An isoleucine on one of the helices of Cerebratulus lacteus neural hemoglobin offers a hydrophobic foothold among small and polar neighbours. This protein is our target, and the binder is a nanobody. All structures and binding outcomes here are computational estimates, and none has been measured.

Target sequence: VNWAAVVDDFYQELFKAHPEYQNKFGFKGVALGSLKGNAAYKTQAGKTVDYINAAIGGSADAAGLASRHKGRNVGSAEFHNAKACLAKACSAHGAPDLGHAIDDILSHL

Starting nanobody: EVQLLESGGGEVQPGGSLRLSCAASGFTFSSSTMSWYRQAPGKQREWVSIIYIDGKTHYAESVKGRFTISRDNAKNTLYLQMSSLRAEDTAVYYCARYEFITTGGSSTITEYWGQGTLVTVKP

A model of the two together, with the target as the first chain:
Amino acid sequence: VNWAAVVDDFYQELFKAHPEYQNKFGFKGVALGSLKGNAAYKTQAGKTVDYINAAIGGSADAAGLASRHKGRNVGSAEFHNAKACLAKACSAHGAPDLGHAIDDILSHL
Amino acid sequence: EVQLLESGGGEVQPGGSLRLSCAASGFTFSSSTMSWYRQAPGKQREWVSIIYIDGKTHYAESVKGRFTISRDNAKNTLYLQMSSLRAEDTAVYYCARYEFITTGGSSTITEYWGQGTLVTVKP
Repeated sequence: VNWAAVVDDFYQELFKAHPEYQNKFGFKGVALGSLKGNAAYKTQAGKTVDYINAAIGGSADAAGLASRHKGRNVGSAEFHNAKACLAKACSAHGAPDLGHAIDDILSHL
Repeated sequence: EVQLLESGGGEVQPGGSLRLSCAASGFTFSSSTMSWYRQAPGKQREWVSIIYIDGKTHYAESVKGRFTISRDNAKNTLYLQMSSLRAEDTAVYYCARYEFITTGGSSTITEYWGQGTLVTVKP
């Protein structure tokens, strides 16, 4: 599975469905078609890939991720909406459904 | 050298059962997250089920309640028990191993694949 490609599709789905969520990242106002070239986006996408890899490897820190997102005013509603977008991206790539990993994050919110 | 060898495929009637096995070698089996994938003719390969190092399991919605993934760490073997088989389950089934590596603060997963075993559910 090309997790970088899955994550790119995930963010495209997320910001298409919830344009206001892009304001919560360091690439506010960047057009969706320009995200892949944006330095702040590349950093965020890399962190998302790292978390996915850790989740598959059995070592992801769901509580830590939840805590850091609470500090940025990102909570249960945002993760529920992200879950659907991630499931769609995973399905498009024949990748494992990561909904269980999102549920683990939600359990700490 | 990582080796994954699937077996147990064959022809089966609708509603039937099969148990697939994946003999693993060349890595620490008990420390690896493992999955089953499948690929039907003319379709992309799709994930079927995953078993984590701690024994937790998760399933694609299309197989939930019909398939059971399990592992035997003493025998270095991954299993997929398939029940209530349907024509849409016809595919080559692949065993997959995830190798998790952390380097310089970044994490990567490398995927290793077996050669597959064919399951045919008769119409």

Numbering runs sequentially along each chain, without an antibody scheme. The isoleucine is target I56, initially surrounded by binder T33, Y52, Y98 and I109, while the binder's framework W47 lies along the target loop from G94 to D97. Each design makes substitutions in the template, meaning the best nanobody so far.

Q: What does H58Y do in CDR2?

A: Predicted affinity is far lower. Binder H58 rests against target D97 and H100, whereas the tyrosine design cannot be placed reliably, so its contacts offer no explanation. The template keeps histidine.

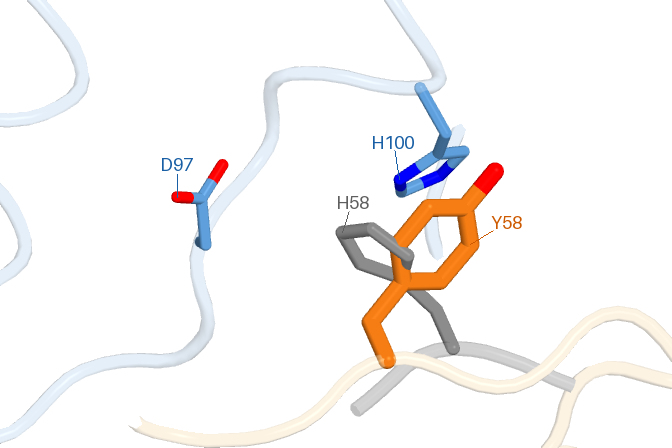
H58Y beside target D97 and H100, with the old side chain gray, the new one orange and target residues blue. Here and below, any dashes link polar atoms that lie close in one sampled model; the text counts only contacts that most of the models share.

Q: How does S107K fare in CDR3?

A: It gives a poorer predicted binder and is dropped. The serine's backbone hydrogen-bonds to target N53. With lysine the binding arrangement is uncertain, leaving the cause open.

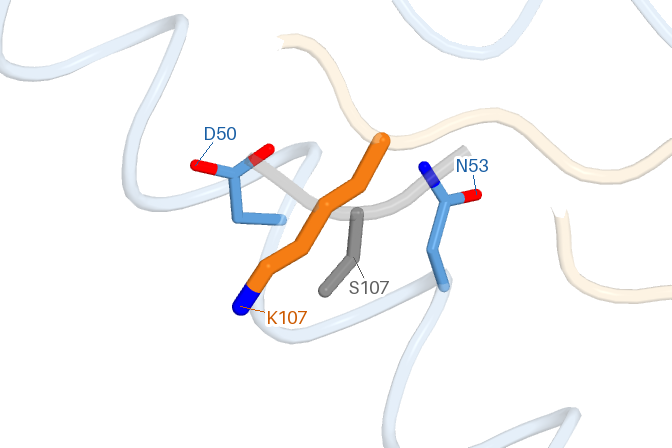
S107K near target D50 and N53.

Q: What follows from I109L, also in CDR3?

A: Computed binding goes up sharply, and this design becomes the template. Leucine lies against target N53 and I56, just as isoleucine does. Elsewhere, binder Y52 gains a hydrogen bond to target H100, and binder S107 loses its backbone bond to target N53. Moving the side chain's branch outward may let the same hydrophobic bulk fit more comfortably.

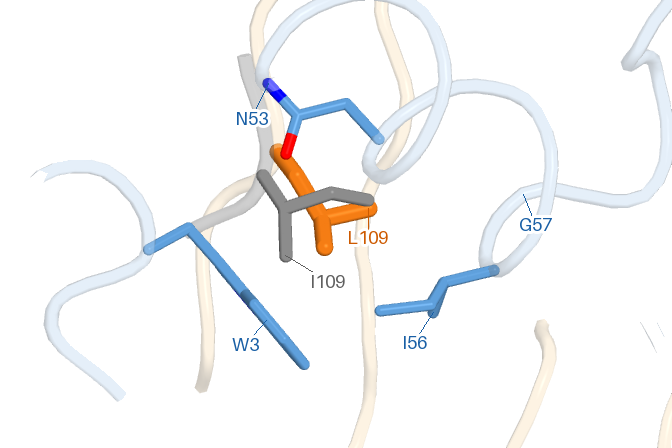
I109L among target W3, N53, I56 and G57.

Q: What about pairing I101T and S106G in CDR3?

A: The design scores slightly above the template, and both substitutions carry forward. Binder position 101 has no lasting target contact either way, but G106 now grazes target D50. Its neighbour S107 gains hydrogen bonds to target N53 and, through its backbone, to D50. Glycine may help the loop settle, though neither substitution is tested alone.

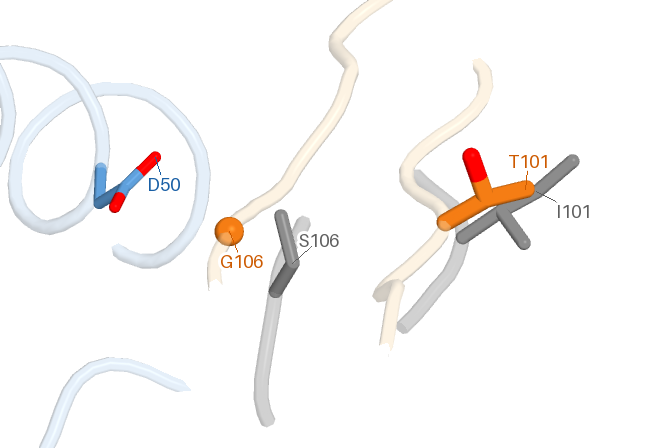
S106G and I101T, with target D50.

Q: How do I53P and H58Y behave together in CDR2?

A: The design is predicted to bind slightly more tightly and becomes the template. Proline gives up a faint contact with target G57, while tyrosine takes over histidine's contact with target H100. These contacts do not explain the gain. Still, H58Y is very costly in the starting nanobody, so its effect appears to depend on the surrounding sequence.

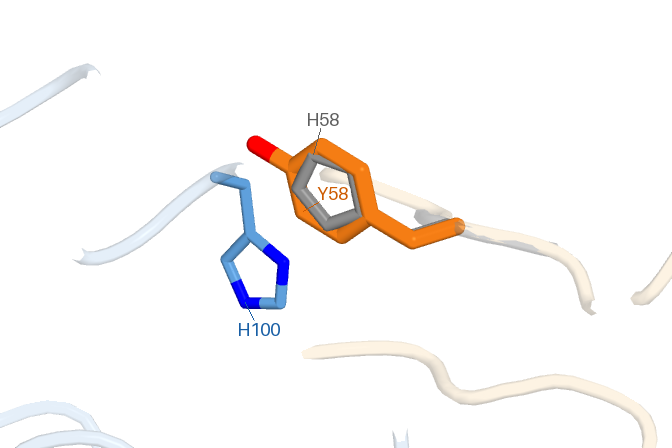
H58Y next to target H100.

Q: What happens with Y58Q?

A: Predicted affinity is about the same, and the template stays. Glutamine still meets target H100, as binder K56 now does, although binder Y52 loses its hydrogen bond there. Gains and losses across the interface may cancel.

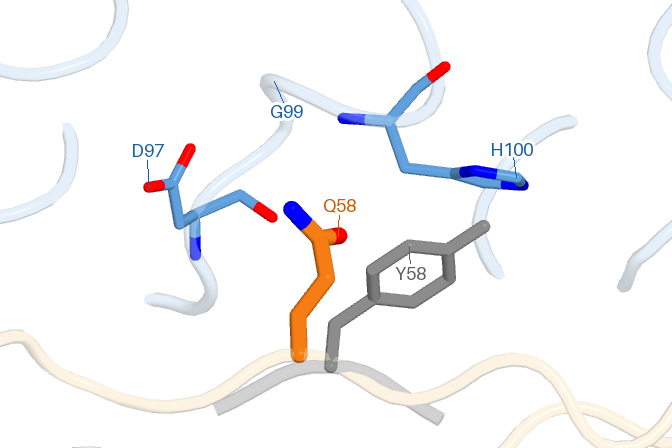
Y58Q with target D97, G99 and H100.

Q: What is the effect of F100V in CDR3?

A: Computed binding hardly moves, so phenylalanine remains. Its ring covers target N53, A54 and G57. Valine keeps N53 and G57, while binder S107 loses its bonds to target D50. A smaller hydrophobic group seems sufficient on this stretch of helix.

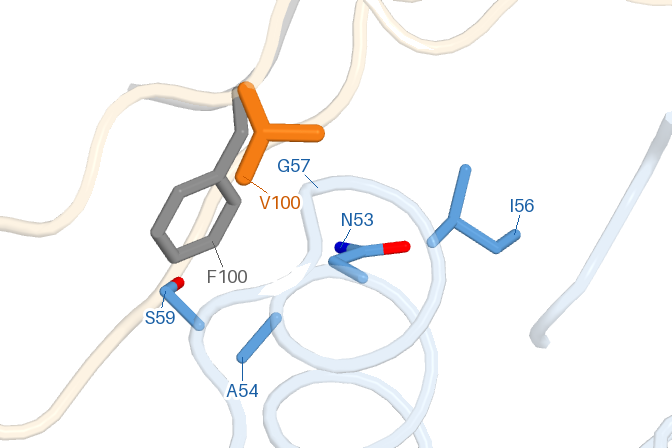
F100V facing target N53, A54 and G57.

Q: And F100V combined with S107T?

A: This design scores level with the template and is not adopted. Valine again gives up target A54. The threonine lies against target D50, N53 and A54 and bonds to D50 and N53 through its backbone, plausibly standing in for serine's interactions.

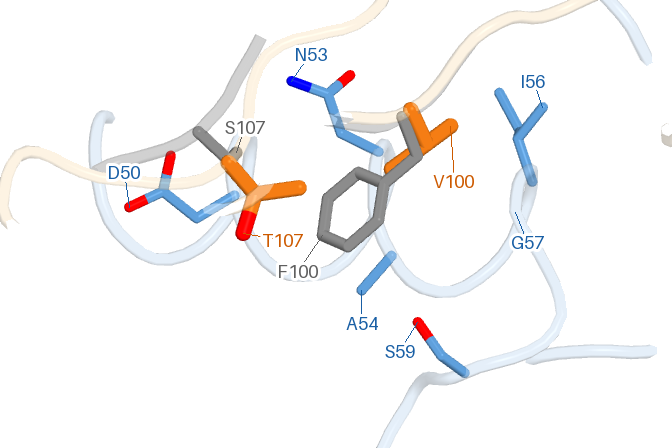
F100V and S107T along target D50, N53, A54 and G57.

Q: What comes of T33S in CDR1 with F100G in CDR3?

A: The result is a far poorer predicted binder, and it is discarded. Serine keeps threonine's hydrogen bond to the backbone of target I56 but no longer nestles against that residue. Glycine loses phenylalanine's contacts, and binder S107 loses its hydrogen bonds to the target. Reduced nonpolar cover on the helix is a likely cause, though the blame cannot be divided.

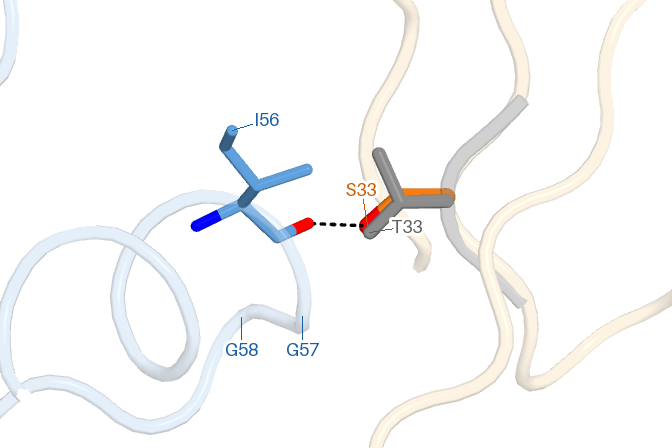
T33S beside target I56, G57 and G58.

Q: What does S107T do alone?

A: Predicted affinity is essentially unchanged, and serine stays. Threonine preserves the hydrogen bonds to target D50 and N53, as suits another small hydroxyl side chain. Its added contact with D50 brings no evident benefit.

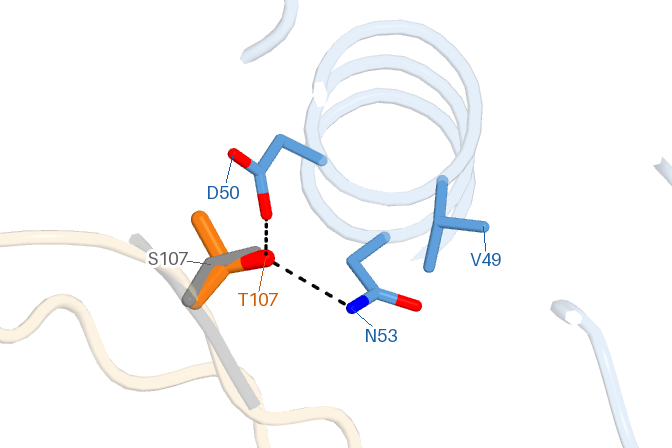
S107T near target V49, D50 and N53.

Q: How does Y58A compare in CDR2?

A: It scores about even with the template, which is retained. Alanine no longer reaches target H100, and binder Y52 also lets go of it. Binder K56 now touches and hydrogen-bonds to that histidine, which may compensate.

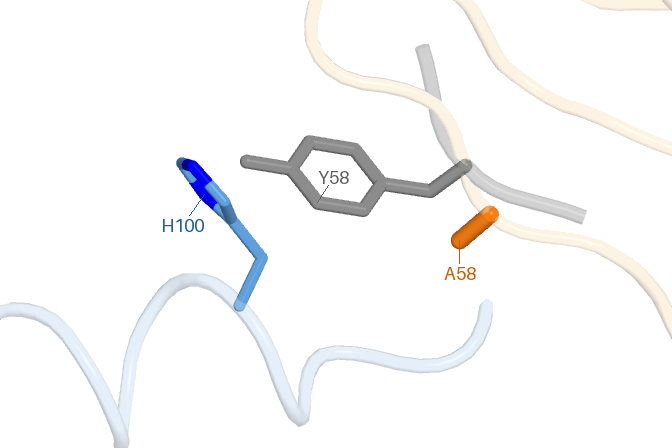
Y58A with target H100.

Q: What if Y58H and G106S restore two starting residues?

A: Computed binding holds steady, and so does the template. Histidine meets target H100 as tyrosine does, and serine skims target D50 as glycine does. Neither template residue seems essential.

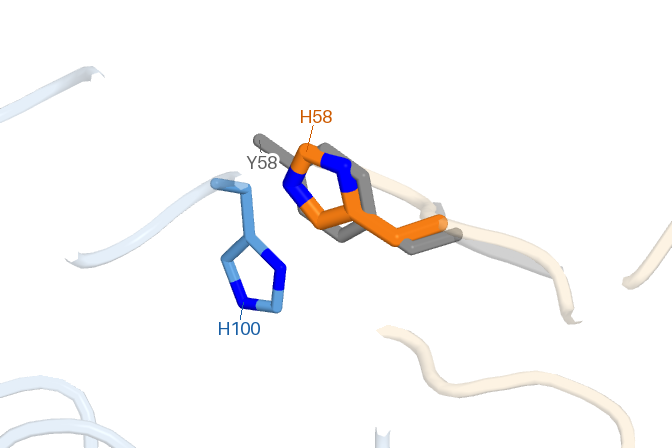
Y58H beside target H100.

Q: Where do Y52L in CDR2 and G106Y in CDR3 lead?

A: The design is predicted to bind much more weakly and is set aside. Binder Y52 lies against target I56, G58 and H100 and hydrogen-bonds to H100, whereas leucine only brushes A55, I56 and G58. Binder Y106 finds no stable contact, and binder W47 slips off target A95 and D97. Losing one aromatic ring, adding another in the loop, or both could be responsible.

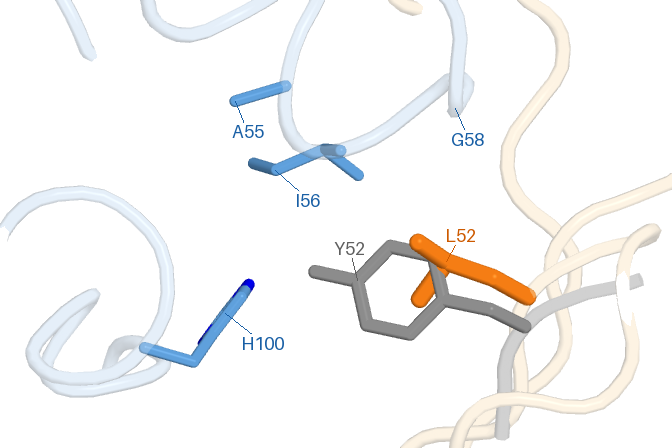
Y52L among target A55, I56, G58 and H100.

Q: How does Y98R turn out in CDR3?

A: It scores far below the template, so tyrosine stays. Binder Y98 leans on target I56, and the arginine design has no dependable placement. A charged group is probably a poor replacement for a ring beside that hydrophobic side chain.

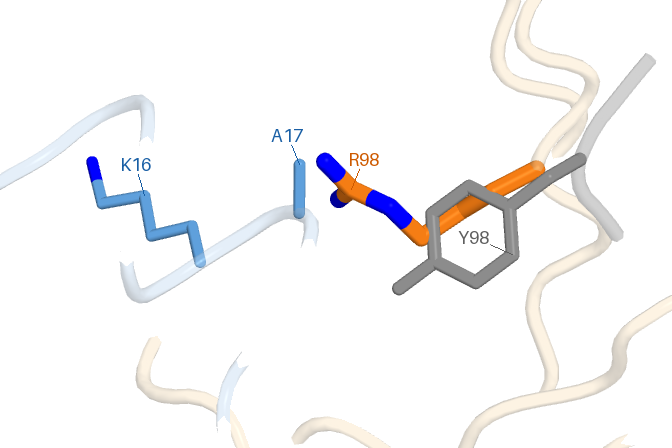
Y98R, with the old binder overlaid on the new pose near target K16 and A17.

Q: What about the neighbouring substitutions G106N and S107R?

A: Computed binding goes down, and neither is kept. Arginine forms a salt bridge with target D50 and a backbone bond to N53, replacing serine's hydrogen bonds, while asparagine loses glycine's light touch on D50. The cost could come from either position, but a new salt bridge evidently does not guarantee a gain.

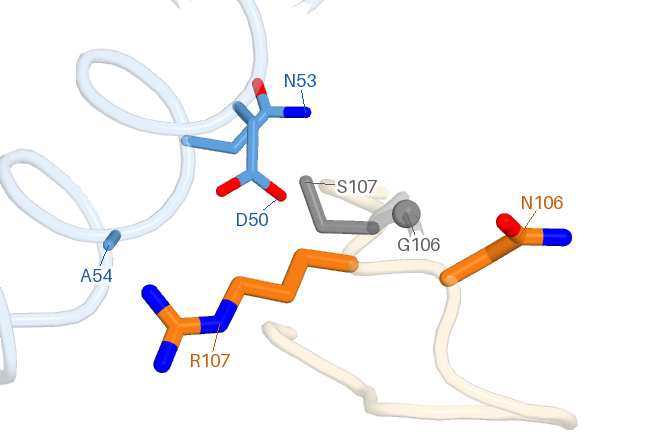
S107R and G106N near target D50, N53 and A54.

Q: What happens when Y58Q comes with G106H?

A: Predicted affinity is lower, and the template stands. Glutamine only grazes the region around target H100, and histidine, like glycine, skims target D50. Binder Y52 loses target H100, and binder S107 loses its backbone bond to target D50. Since Y58Q alone is neutral, G106H or the combination is the likely cause.

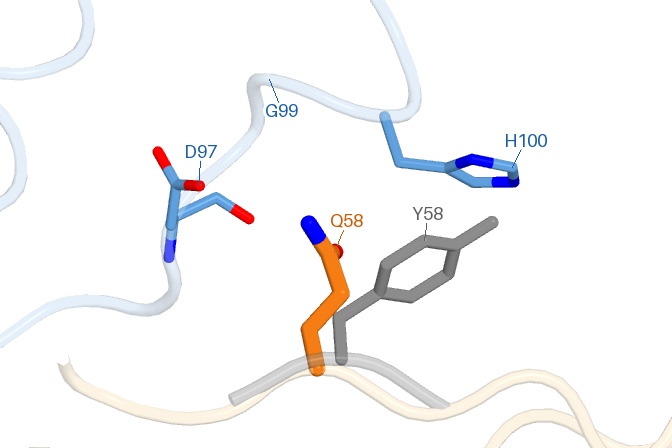
Y58Q facing target D97, G99 and H100.

Q: How do F100L and S107H fare in CDR3?

A: The design is a comparable predicted binder and does not replace the template. Leucine covers target N53, A54 and G57 as phenylalanine does, and histidine maintains hydrogen bonds to target D50 and N53. Each appears able to do its predecessor's job.

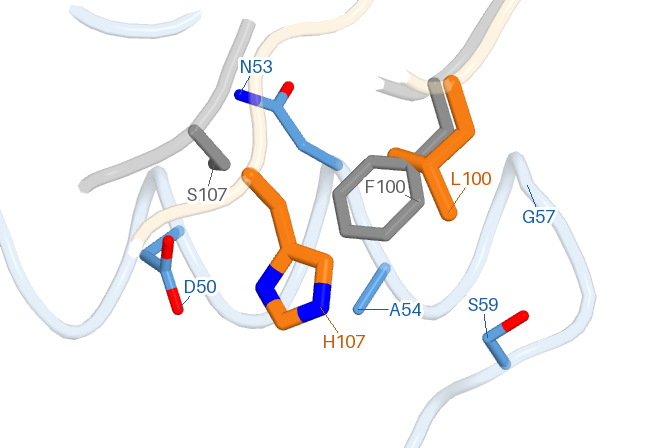
F100L and S107H along target D50, N53, A54 and G57.

Q: What results from Y52T in CDR2 with S107Y in CDR3?

A: Computed binding falls steeply, and the pair is rejected. It replaces both the ring that spans target I56 and H100 and the serine that bonds to target D50 and N53. The new complex is too uncertain to show which change matters more.

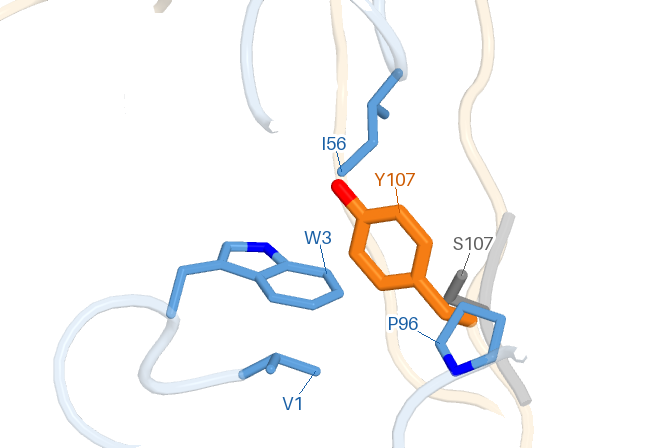
S107Y, with the old binder overlaid on the new pose near target V1, W3, I56 and P96.

The best design overall carries I53P, H58Y, I101T, S106G and I109L. It is a far better predicted binder than the starting nanobody, and its interface is modelled with confidence.

Final sequence: EVQLLESGGGEVQPGGSLRLSCAASGFTFSSSTMSWYRQAPGKQREWVSIIYPDGKTYYAESVKGRFTISRDNAKNTLYLQMSSLRAEDTAVYYCARYEFTTTGGGSTLTEYWGQGTLVTVKP

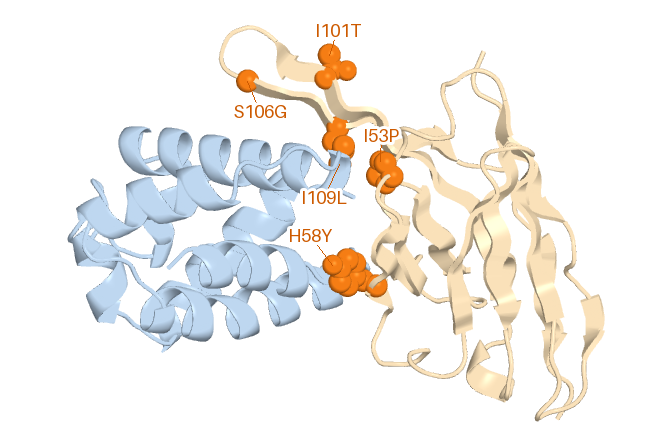
The whole final complex, with the target pale blue, the binder pale orange and side chains that differ from the start as orange spheres.

The predictions favor a binder that surrounds target I56 with nonpolar surface, supplied by T33, the aromatic Y52 and Y98, and leucine at 109, the one substitution that brings a large gain by itself. Along the same target helix, they favor a hydrophobic side chain at binder position 100, where phenylalanine, valine and leucine all serve. Binder position 107 suits a hydrogen-bonding partner for target D50 and N53, such as serine, threonine or, alongside L100, histidine.

Binder Q44 and W47 meet the target from A92 to D97, and binder E111 meets target V1, though these positions are never varied. Binder position 58 is permissive in the final background, despite its early sensitivity.

The predictions argue against arginine at binder position 98 and against long, positively charged side chains at 107, though R107 is seen only with a second substitution. On similarly paired evidence, they discourage shrinking Y52, trimming positions 33 and 100 together, and putting anything larger than serine at 106.